# Fitting a nanobody to the surface of HisH

A tyrosine on a β-strand is the landmark of this site, with a phenylalanine and a proline nearby and several glutamates in the surrounding loops. The target is bacterial HisH, the glutaminase subunit of imidazole glycerol phosphate synthase, and the binder is a nanobody.

Target sequence: MIGIIDYRVGNAPSVLNALCSLNIDSCLVSSPGQVEKCTGIILPGVGSAQATMDSLAEIGLIRVLEDKVLNKGLPFLGICIGLQVLFEYSEEGDAKCLGWFPGIVKRFPDQLVRVPQIGWNEARFLDKHPVLADLGKGEFFYFVNSFYVVPEKEDIMLAKTWYGVEFCSMIAYKNIIAAQFHLKKSGARGLKLLKNFAMWAGIKSNGKAGG

Starting nanobody: EVQLVESGGGLVQPGGSLRLSCAASGFTFSRYSMSWVRQAPGKGLEWIGRIFNQGFALYNPSLKSLVTISRDNSKNTLYLQMNSLRAEDTATYYCARNRQIRFLGGGDGIDALDYWGQGTTVTVSS

Modelled complex:
């Protein structure tokens, strides 16, 4: 069962609806005890870095996510803000984030591009990964973001995108995947990535028997 | 082998300014955060600040108005600019490299530093 972290300012219902449309067992998670039943976790969201960190702390999830994801290898997918909070520091509100990976989150240069980036843009994949199964060497996804991650170590980068600067649009490291772009709003390719994550996490899709 | 060599220390009058340099070798400088730390005579270590590989800097709040950290990745060099120096700024100043922590927070402060220079001494005296 995939757990979708539900914290006041996230878009968890949208991710839940996408998983339901794929016949994938999923539930909303808002407490530490609910994580125990999950074989994969999704951290969605569209809010600020600080609001996300405050909400995770308030519902007691920071420590349990560190234990289950970092120490025990629970498959993890971060979406939008769920990518950004994995780093150490965000310029958005001068927020200290989870710090799972070294690096920072920066605002796009307002003098070079319209901020936020809104619309379709290409993510060019830098390596193979099970979550990218049946996708090309690059695909177009829907972006809505004013900030982008700058990993200190480039070896976790799975995709790059150009928007006035070349920036990291996906990361992968062991059991952890995260993407800046929206999955449901990205149509069939976004839903394919979401389904690939569920398969990689070992969650069977309803109706796959006999396939 | 990782080497960090500070320079630019010396005697300076109160109210003066000084720029310290740190030459780095033996690793890919542009991939690491770097820090400055100081130790006044008879005192403990005091973290001054950290600069990320892309040039964004965080500072000890008590020193933020007095110092500026910068780096030149093309020259593998870290800098500390100090202004309006006071007698209490007398210390040995160390350049240090931040450990790349993969999974847990805490890139802050002295516990996050894996290699240190030998230090350069700054004396503020009239």
């Amino acid at each position: 069962m995939i757990g979708i972290i539900d914290y006041r300012v996230g878009n968890a219902p949208s991710v839940l609806n996408a998983l339901c449309s794929l016949n994938i067992d999923s539930c909303l998670v808002s407490s530490p005890g609910q994580v125990e039943k999950c074989t994969g976790i999704i951290l969605p969201g569209v809010g600020s870095a600080q609001a996300t960190m405050d909400s995770l702390a308030e519902i007691g999830l920071i420590r349990v996510l560190e234990d289950k994801v970092l120490n025990k290898g629970l498959p993890f997918l971060g979406i939008c803000i769920g990518l950004q909070v994995l780093f150490e520091y965000s310029e958005e509100g001068d927020a200290k984030c989870l710090g799972w990976f070294p690096g920072i989150v920066k605002r796009f240069p307002d003098q070079l591009v319209r901020v936020p980036q809104i619309g379709w843009n290409e993510a060019r994949f830098l390596d193979k990964h099970p979550v990218l199964a049946d996708l090309g060497k690059g695909e177009f996804f829907y972006f809505v973001n004013s900030f982008y991650v700058v990993p200190e170590k480039e070896d976790i980068m799975l995709a790059k995108t150009w928007y006035g600067v070349e920036f990291c649009s996906m990361i992968a490291y062991k059991n952890i995947i995260a993407a800046q772009f929206h999955l449901k709003k990205s149509g069939a390719r976004g839903l394919k990535l979401l389904k690939n994550f569920a398969m990689w996490a070992g969650i069977k899709s309803n109706g796959k028997a006999g396939g | 082998e990782v080497q960090l060599v500070e320079s630019g220390g010396g005697l300076v009058q109160p109210g003066g300014s000084l720029r310290l340099s740190c030459a780095a070798s033996g690793f890919t400088f542009s991939r690491y955060s770097m820090s400055w730390v100081r130790q006044a005579p008879g005192k403990g270590l005091e973290w001054i600040g950290r600069i990320f590989n892309q040039g964004f800097a965080l500072y000890n709040p008590s020193l933020k108005s007095l110092v500026t950290i910068s780096r030149d990745n093309s020259k593998n060099t870290l800098y500390l600019q100090m202004n309006s120096l006071r007698a209490e700024d007398t210390a040995t100043y160390y350049c240090a490299r931040n450990r790349q922590i993969r999974f847990l927070g805490g890139g802050d402060g002295i516990d996050a530093l894996d290699y240190w220079g030998q230090g350069t001494t700054v004396t503020v005296s009239s």

The structures, and every verdict on whether a change helps binding, come from computation rather than measurement. Residues are numbered sequentially along each chain, without an antibody numbering scheme. Each design is built on the best design so far and compared with it.

## The binder's CDR loops

The first design makes Arg50Tyr/Asn53Lys in CDR2. The starting nanobody has no reliable placement on HisH, so neither old residue can be assigned a partner. In the prediction, the change seems to hurt. The variant, which moves a positive charge along the loop and adds a ring, cannot be placed reliably either, and the starting sequence stays.

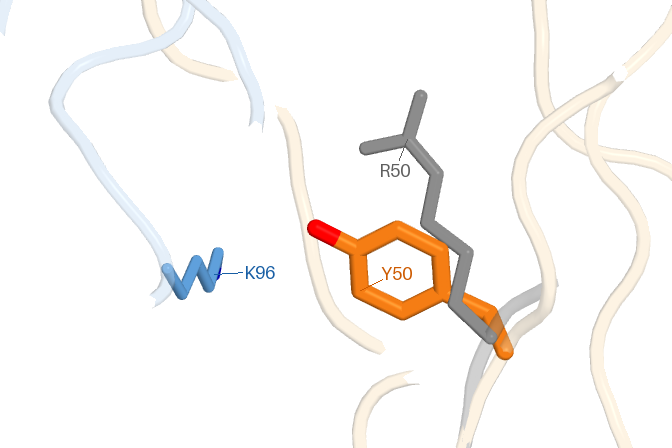
Arg50Tyr near target Lys96, with the old binder laid onto the new pose, the old side chain in gray, the new one in orange and the target in blue. Each close-up shows one of several predicted models, with close polar atoms joined by dashes; the description keeps to bonds found in a majority of the models.

Phe52Leu/Ile101Pro replaces a CDR2 ring with a branched side chain and puts a proline in CDR3, both at positions with unknown partners. For this pair, predicted binding suffers. Lost aromatic surface or a constrained backbone could be responsible, but the pose remains too uncertain to tell.

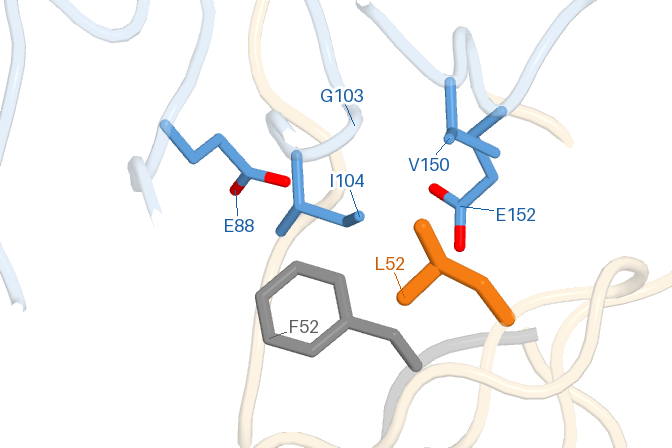
Phe52Leu among target Glu88, Ile104, Val150 and Glu152.

Gln100Arg turns a neutral CDR3 amide, also without assigned contacts, into a longer, positive side chain. Carrying it, the nanobody is expected to bind worse than the best design so far. No dependable interface emerges to explain why.

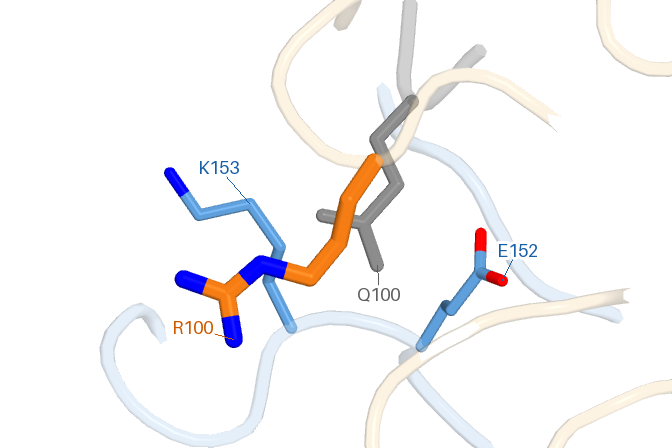
Gln100Arg beside target Glu152 and Lys153.

Asn53Arg/Gly105Pro adds a charge to CDR2 and stiffens CDR3, again with no known contacts to lose. The computed effect on binding is detrimental, and the placement stays unresolved. Both positive residues tried at binder position 53 come with a second substitution, so neither can be blamed alone.

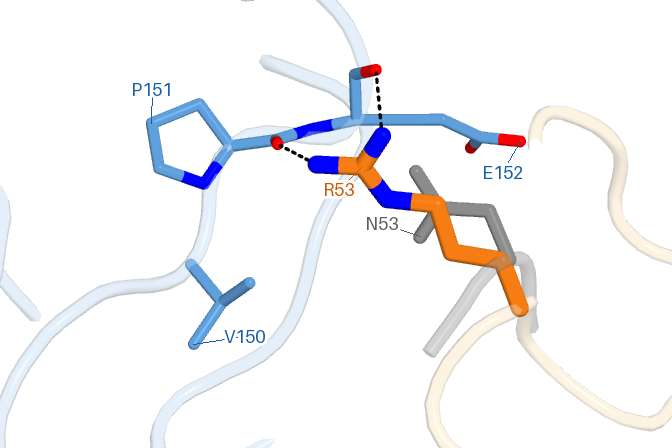
Asn53Arg with target Val150, Pro151 and Glu152.

In CDR1, Arg31Ser/Ser33Asn removes a charge and enlarges a small polar residue. In this variant, the modelled interaction with the target is weakened. Neither the old nor the new residues have contacts firm enough to interpret.

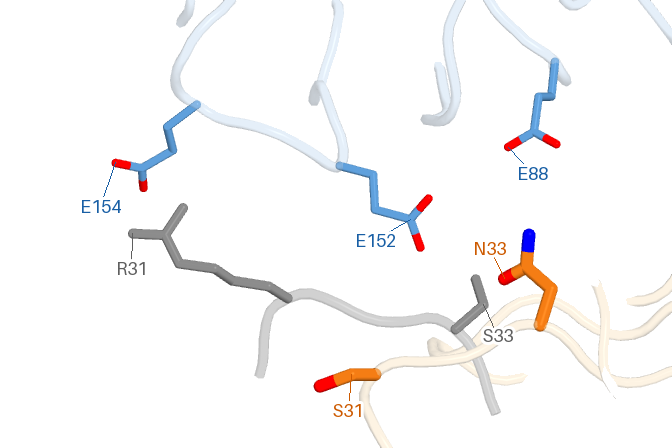
Arg31Ser/Ser33Asn with target Glu88, Glu152 and Glu154.

Ser33Thr keeps the hydroxyl and adds only a methyl group. This change, too, is predicted to hurt. There is still no trustworthy pose, but as a single substitution it suggests that binder position 33 dislikes extra bulk or branching.

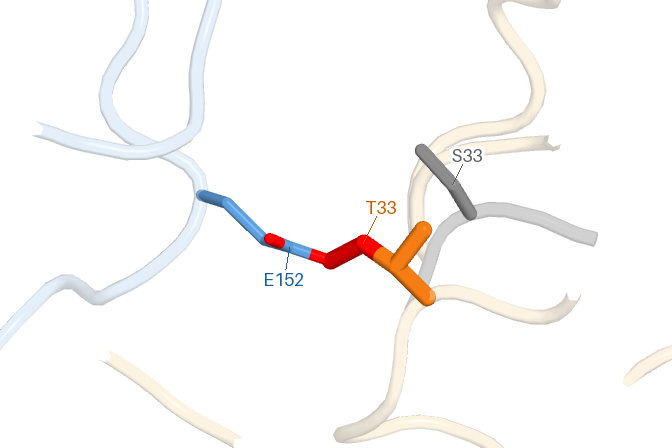
Ser33Thr next to target Glu152.

Leu104Asn/Gly107Asp makes CDR3 more polar and more acidic at two positions whose partners are undetermined. Here computed binding suffers, and the starting sequence remains the best design so far. Giving up a nonpolar side chain is a plausible cost, though the uncertain complex cannot confirm it.

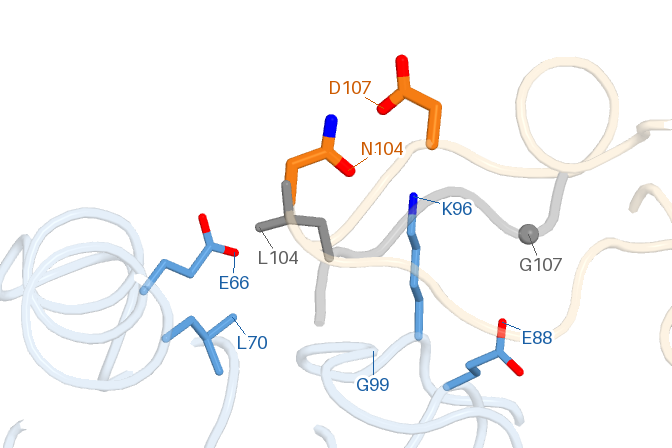
Leu104Asn/Gly107Asp with target Glu66, Leu70, Glu88, Lys96 and Gly99.

Arg102Met exchanges a charged CDR3 residue, with no established contacts, for a flexible nonpolar one. With it, the nanobody is predicted to bind far better than the best design so far, and Met102 is carried forward.

The complex now has a credible pose, in which binder Met102 nestles against target Phe101, Pro102, Lys153 and Tyr173, the landmark tyrosine. Aromatic rings, a proline and the hydrocarbon stem of a lysine make a largely greasy surface. Methionine can probably mould itself to that surface without the cost of stripping water from a charged group.

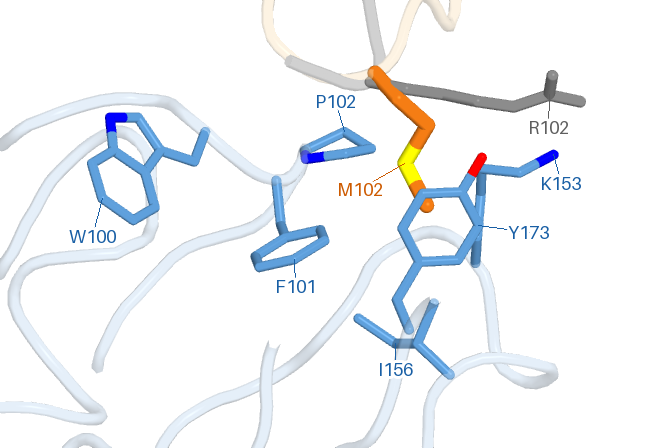
Arg102Met among target Trp100, Phe101, Pro102, Lys153, Ile156 and Tyr173.

## Around target Ile104, Tyr173 and Glu152

Phe52Asn replaces the CDR2 ring that, in this pose, rests on target Glu88 and Ile104. The predicted effect is severely detrimental, and the substitution is dropped. The nanobody no longer settles into a reliable position. A small polar amide presumably cannot cover the target's isoleucine as a phenyl ring does, which also fits the earlier loss with the pair containing Phe52Leu.

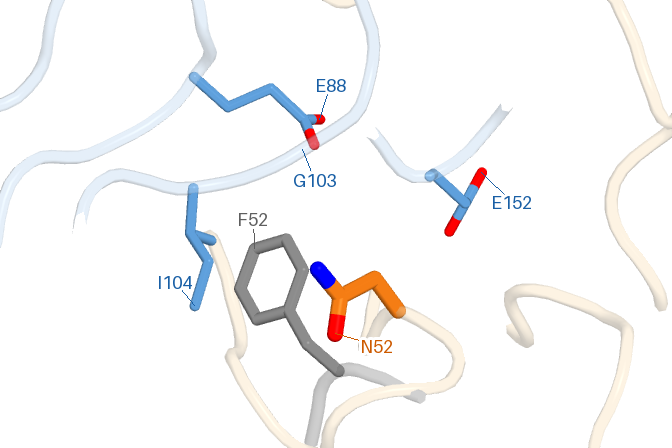
Phe52Asn with target Glu88, Gly103, Ile104 and Glu152.

Phe56Arg/Phe103Val changes two other rings. Binder Phe56 lies against target Tyr89, Glu91 and Ile104. Binder Phe103 sits among target Leu70, Trp100, Phe101, Tyr173 and Ile176, with a hydrogen bond from its backbone to that of Trp100. In this variant, the predicted interaction is weakened.

Binder Arg56 keeps target Glu91 and Ile104 and adds a salt bridge to Asp94, while binder Leu104 picks up target Glu66. The new valine, however, retains only target Leu70 and loses the backbone bond. It looks too short to fill the hydrophobic hollow, although this pair alone cannot separate the two substitutions.

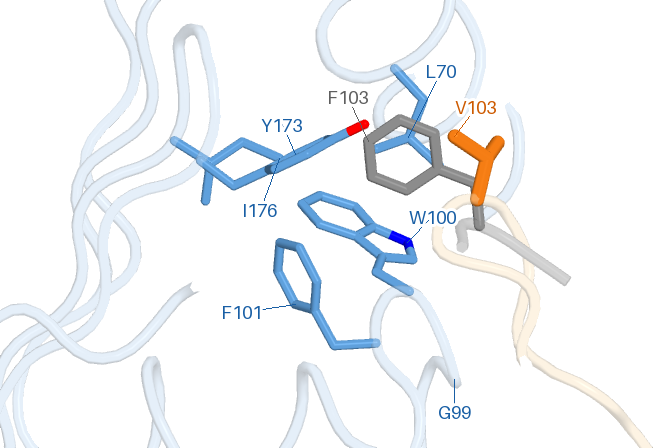
Phe103Val with target Leu70, Trp100, Phe101, Tyr173 and Ile176.

Ser33Arg/Leu58Val alters a serine that hydrogen-bonds to target Glu152 through both backbone and side chain, and a leucine that leans on target Tyr89. In the model, the change seems to hurt badly, leaving no dependable pose. Arginine might look like a natural partner for glutamate, but it probably cannot reproduce serine's close geometry. The shorter valine may contribute as well.

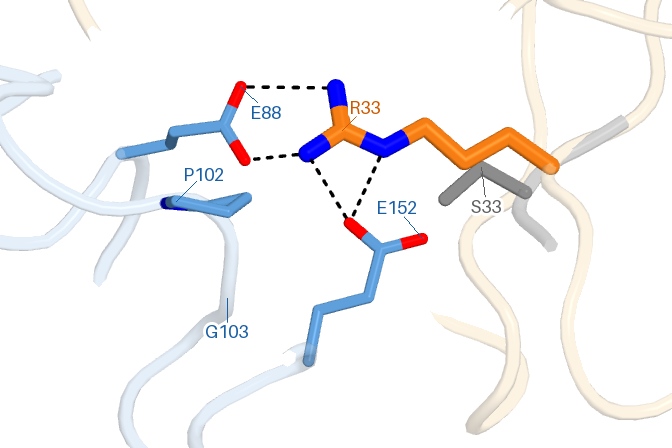
Ser33Arg with target Glu88, Pro102, Gly103 and Glu152.

## The CDR3 glycines

Gly105Asn/Gly107Ser gives side chains to two glycines. Binder Gly105 only grazes target Leu98 and Gly99, and binder Gly107 just brushes target Glu88. As for predicted binding, it is essentially unaffected, and the pair is not kept. The asparagine reaches target Glu66, while the serine finds no lasting partner. These positions appear peripheral enough to accept small polar groups without benefiting from them.

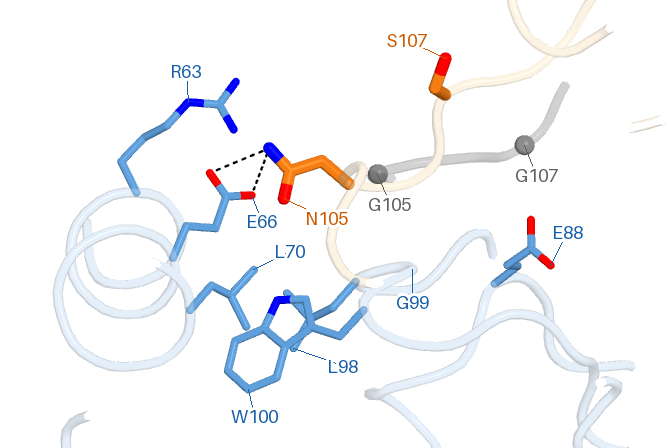
Gly105Asn/Gly107Ser near target Glu66, Glu88, Leu98 and Gly99.

## The target loop from Tyr89 to Asp94

Leu58Asp puts a carboxylate where the binder's leucine meets target Tyr89. Carrying it, the nanobody is expected to bind far worse than the best design so far, and its placement becomes uncertain. The likely penalty is twofold: the tyrosine loses a nonpolar partner, and a negative charge approaches a target loop already bearing Glu88, Glu91 and Asp94.

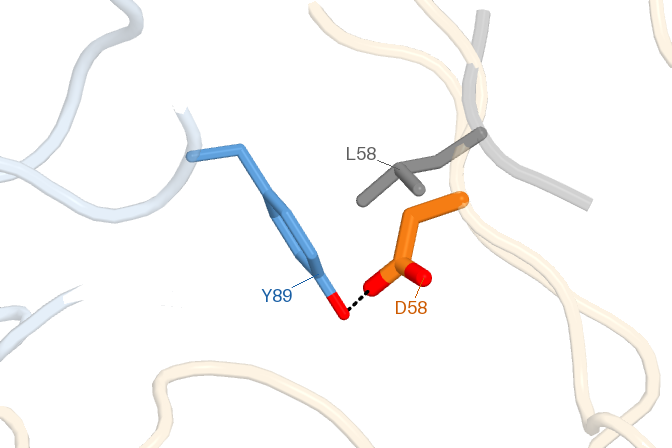
Leu58Asp beside target Tyr89.

Phe56Arg now comes alone, replacing the ring that touches target Tyr89, Glu91 and Ile104. Its computed effect is about neutral, so the phenylalanine stays. The arginine forms a salt bridge with target Asp94, and binder Gln54 comes against target Lys106, apparently offsetting the lost ring contacts. This points to Phe103Val as the likely source of the loss in Phe56Arg/Phe103Val.

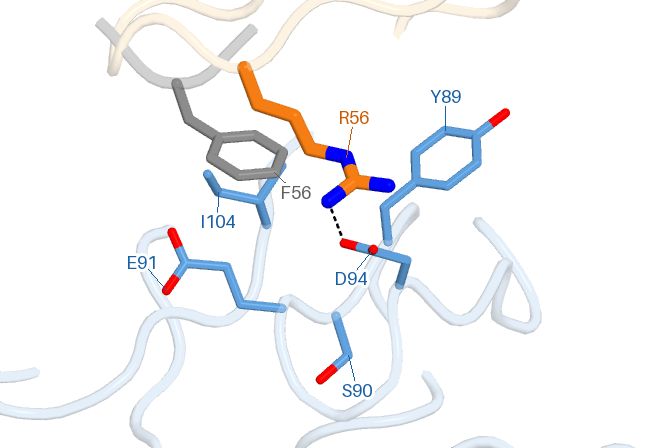
Phe56Arg with target Tyr89, Glu91, Asp94 and Ile104.

Tyr32Trp/Phe56Tyr enlarges a CDR1 ring that only skims target Glu152 and adds a hydroxyl to the CDR2 ring lying on target Tyr89, Glu91 and Ile104. In this variant, the predicted interaction is strengthened, and both substitutions are carried forward.

Binder Tyr56 gives up target Tyr89, but stays on Glu91 and Ile104 and hydrogen-bonds to Asp94. Binder Trp32 still hardly reaches the target. Nearby, binder Gln54 gains contact with target Lys106, and binder Asn53 loses target Glu152. Tyrosine plausibly combines the packing of phenylalanine with a polar link like arginine's, though a contribution from the tryptophan cannot be excluded.

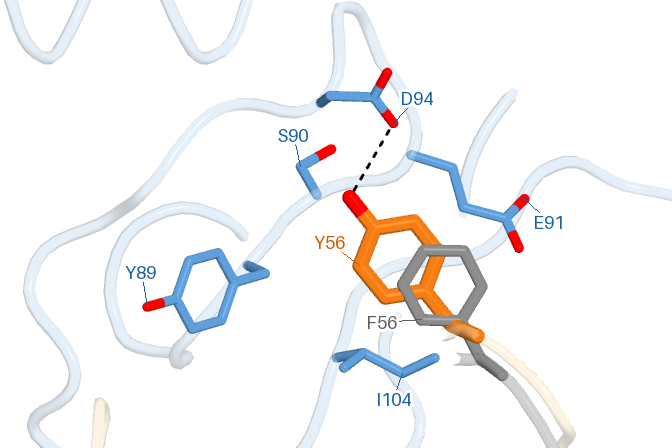
Phe56Tyr with target Tyr89, Ser90, Glu91, Asp94 and Ile104.

## From the target's Glu66 helix to Tyr173

Phe103Tyr/Gly105Ile adds a hydroxyl to the ring in the hydrophobic hollow and replaces a glycine whose backbone now hydrogen-bonds to that of target Gly99. The change seems to do next to nothing for predicted binding, and it is not kept. Binder Tyr103 preserves the phenylalanine's contacts, including the backbone bond to target Trp100. Binder Ile105 trades the glycine's bond for contact with target Glu66. The hollow appears to accept either ring.

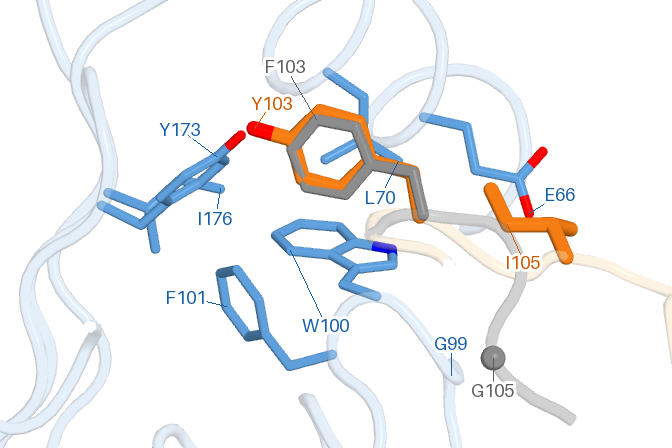
Phe103Tyr/Gly105Ile with target Glu66, Leu70, Gly99, Trp100, Phe101 and Tyr173.

Ile101Arg/Gly105Lys brings two positive charges into CDR3. The isoleucine has only glancing contact with target Pro102, and the glycine has its backbone bond to target Gly99. With this pair, computed binding improves, and it becomes the best design so far.

The new residues' own contacts do not explain the gain: binder Arg101 merely skirts target Gly99 through Pro102, and binder Lys105 has no steady partner. Their neighbours do shift. Binder Gln100 gains target Pro102, and binder Leu104 gains target Glu66 and Leu70. Meanwhile, binder Phe103 loses its packing against target Trp100, and binder Asp108 loses a hydrogen bond to target Tyr89. A reseated loop or general attraction to this acidic surface could be the reason, and neither substitution can take the credit alone.

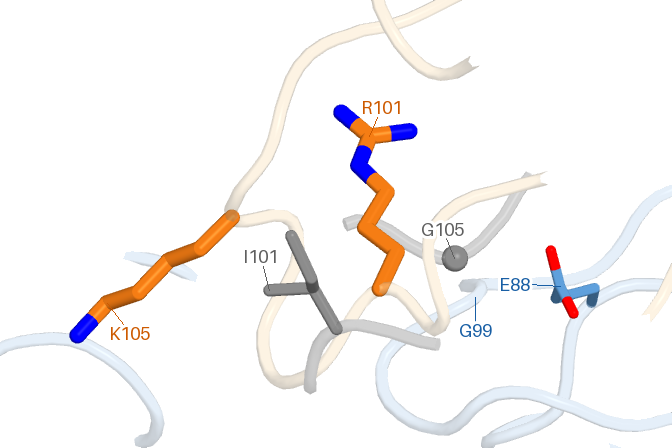
Ile101Arg/Gly105Lys with target Glu88 and Gly99.

Phe52Gly/Met102Arg removes the ring now resting on target Glu88, Tyr89 and Ile104, and restores arginine where methionine meets target Phe101, Pro102, Lys153 and Tyr173. Carrying both, the nanobody is predicted to bind far worse than the best design so far.

Binder Arg102 touches target Lys153, Ile156 and Tyr173 and forms a salt bridge with Asp155, but leaves Phe101 and Pro102. Binder Gly52 scarcely reaches target Glu152. Binder Tyr56 loses target Glu91 and Asp94, and binder Leu58 loses target Tyr89. New contacts from binder Asn53, Gln100 and Leu104 do not make up for this. Given the earlier single substitutions at both positions, each change probably costs something.

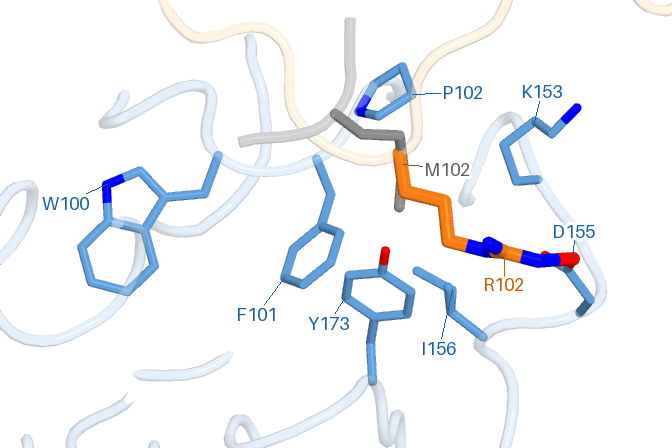
Met102Arg among target Phe101, Pro102, Lys153, Asp155, Ile156 and Tyr173.

## The interface as a whole

The best design overall carries Tyr32Trp/Phe56Tyr/Ile101Arg/Arg102Met/Gly105Lys. It is predicted to bind far better than the starting nanobody, with moderate confidence in the modelled interface.

Final sequence: EVQLVESGGGLVQPGGSLRLSCAASGFTFSRWSMSWVRQAPGKGLEWIGRIFNQGYALYNPSLKSLVTISRDNSKNTLYLQMNSLRAEDTATYYCARNRQRMFLKGGDGIDALDYWGQGTTVTVSS

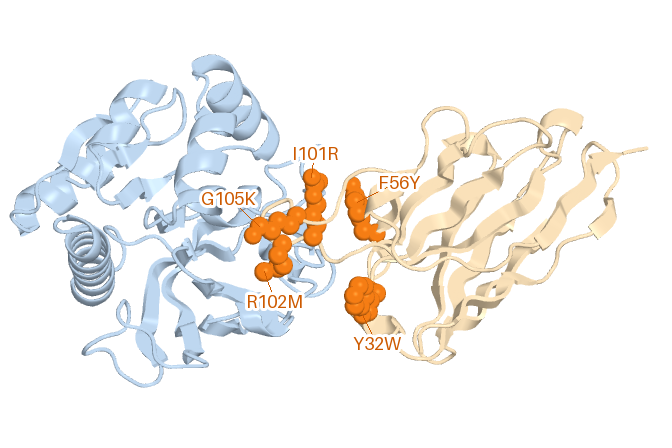
The whole final complex, with the target in pale blue, the binder in pale orange and the side chains that differ from the start as orange spheres.

The predictions favor a nonpolar stretch of CDR3 over the patch around target Tyr173. On the binder, that means methionine at 102, the clearest single gain, and an aromatic ring at 103, with Leu104 alongside reaching the target's Glu66 and Leu70. Positive residues at binder positions 101 and 105 are favored as a pair, despite little direct contact.

In CDR2, they favor Phe52 over target Ile104, Leu58 against target Tyr89, and a residue at 56 that can both pack and reach target Asp94, as tyrosine does. Polar contacts complete the modelled interface: binder Ser33 hydrogen-bonds to target Glu152, binder Arg50 forms salt bridges with target Glu88 and Glu152, and binder Arg31 pairs with target Glu154. Every design replacing one of these three is predicted to bind worse, though only position 33 is changed alone.

On the same computed evidence, the things to avoid in the binder are arginine at 102, a small side chain at 52 or 103, an acid at 58, and anything bulkier than serine at 33. A new salt bridge here is not expected to beat the nonpolar packing it displaces.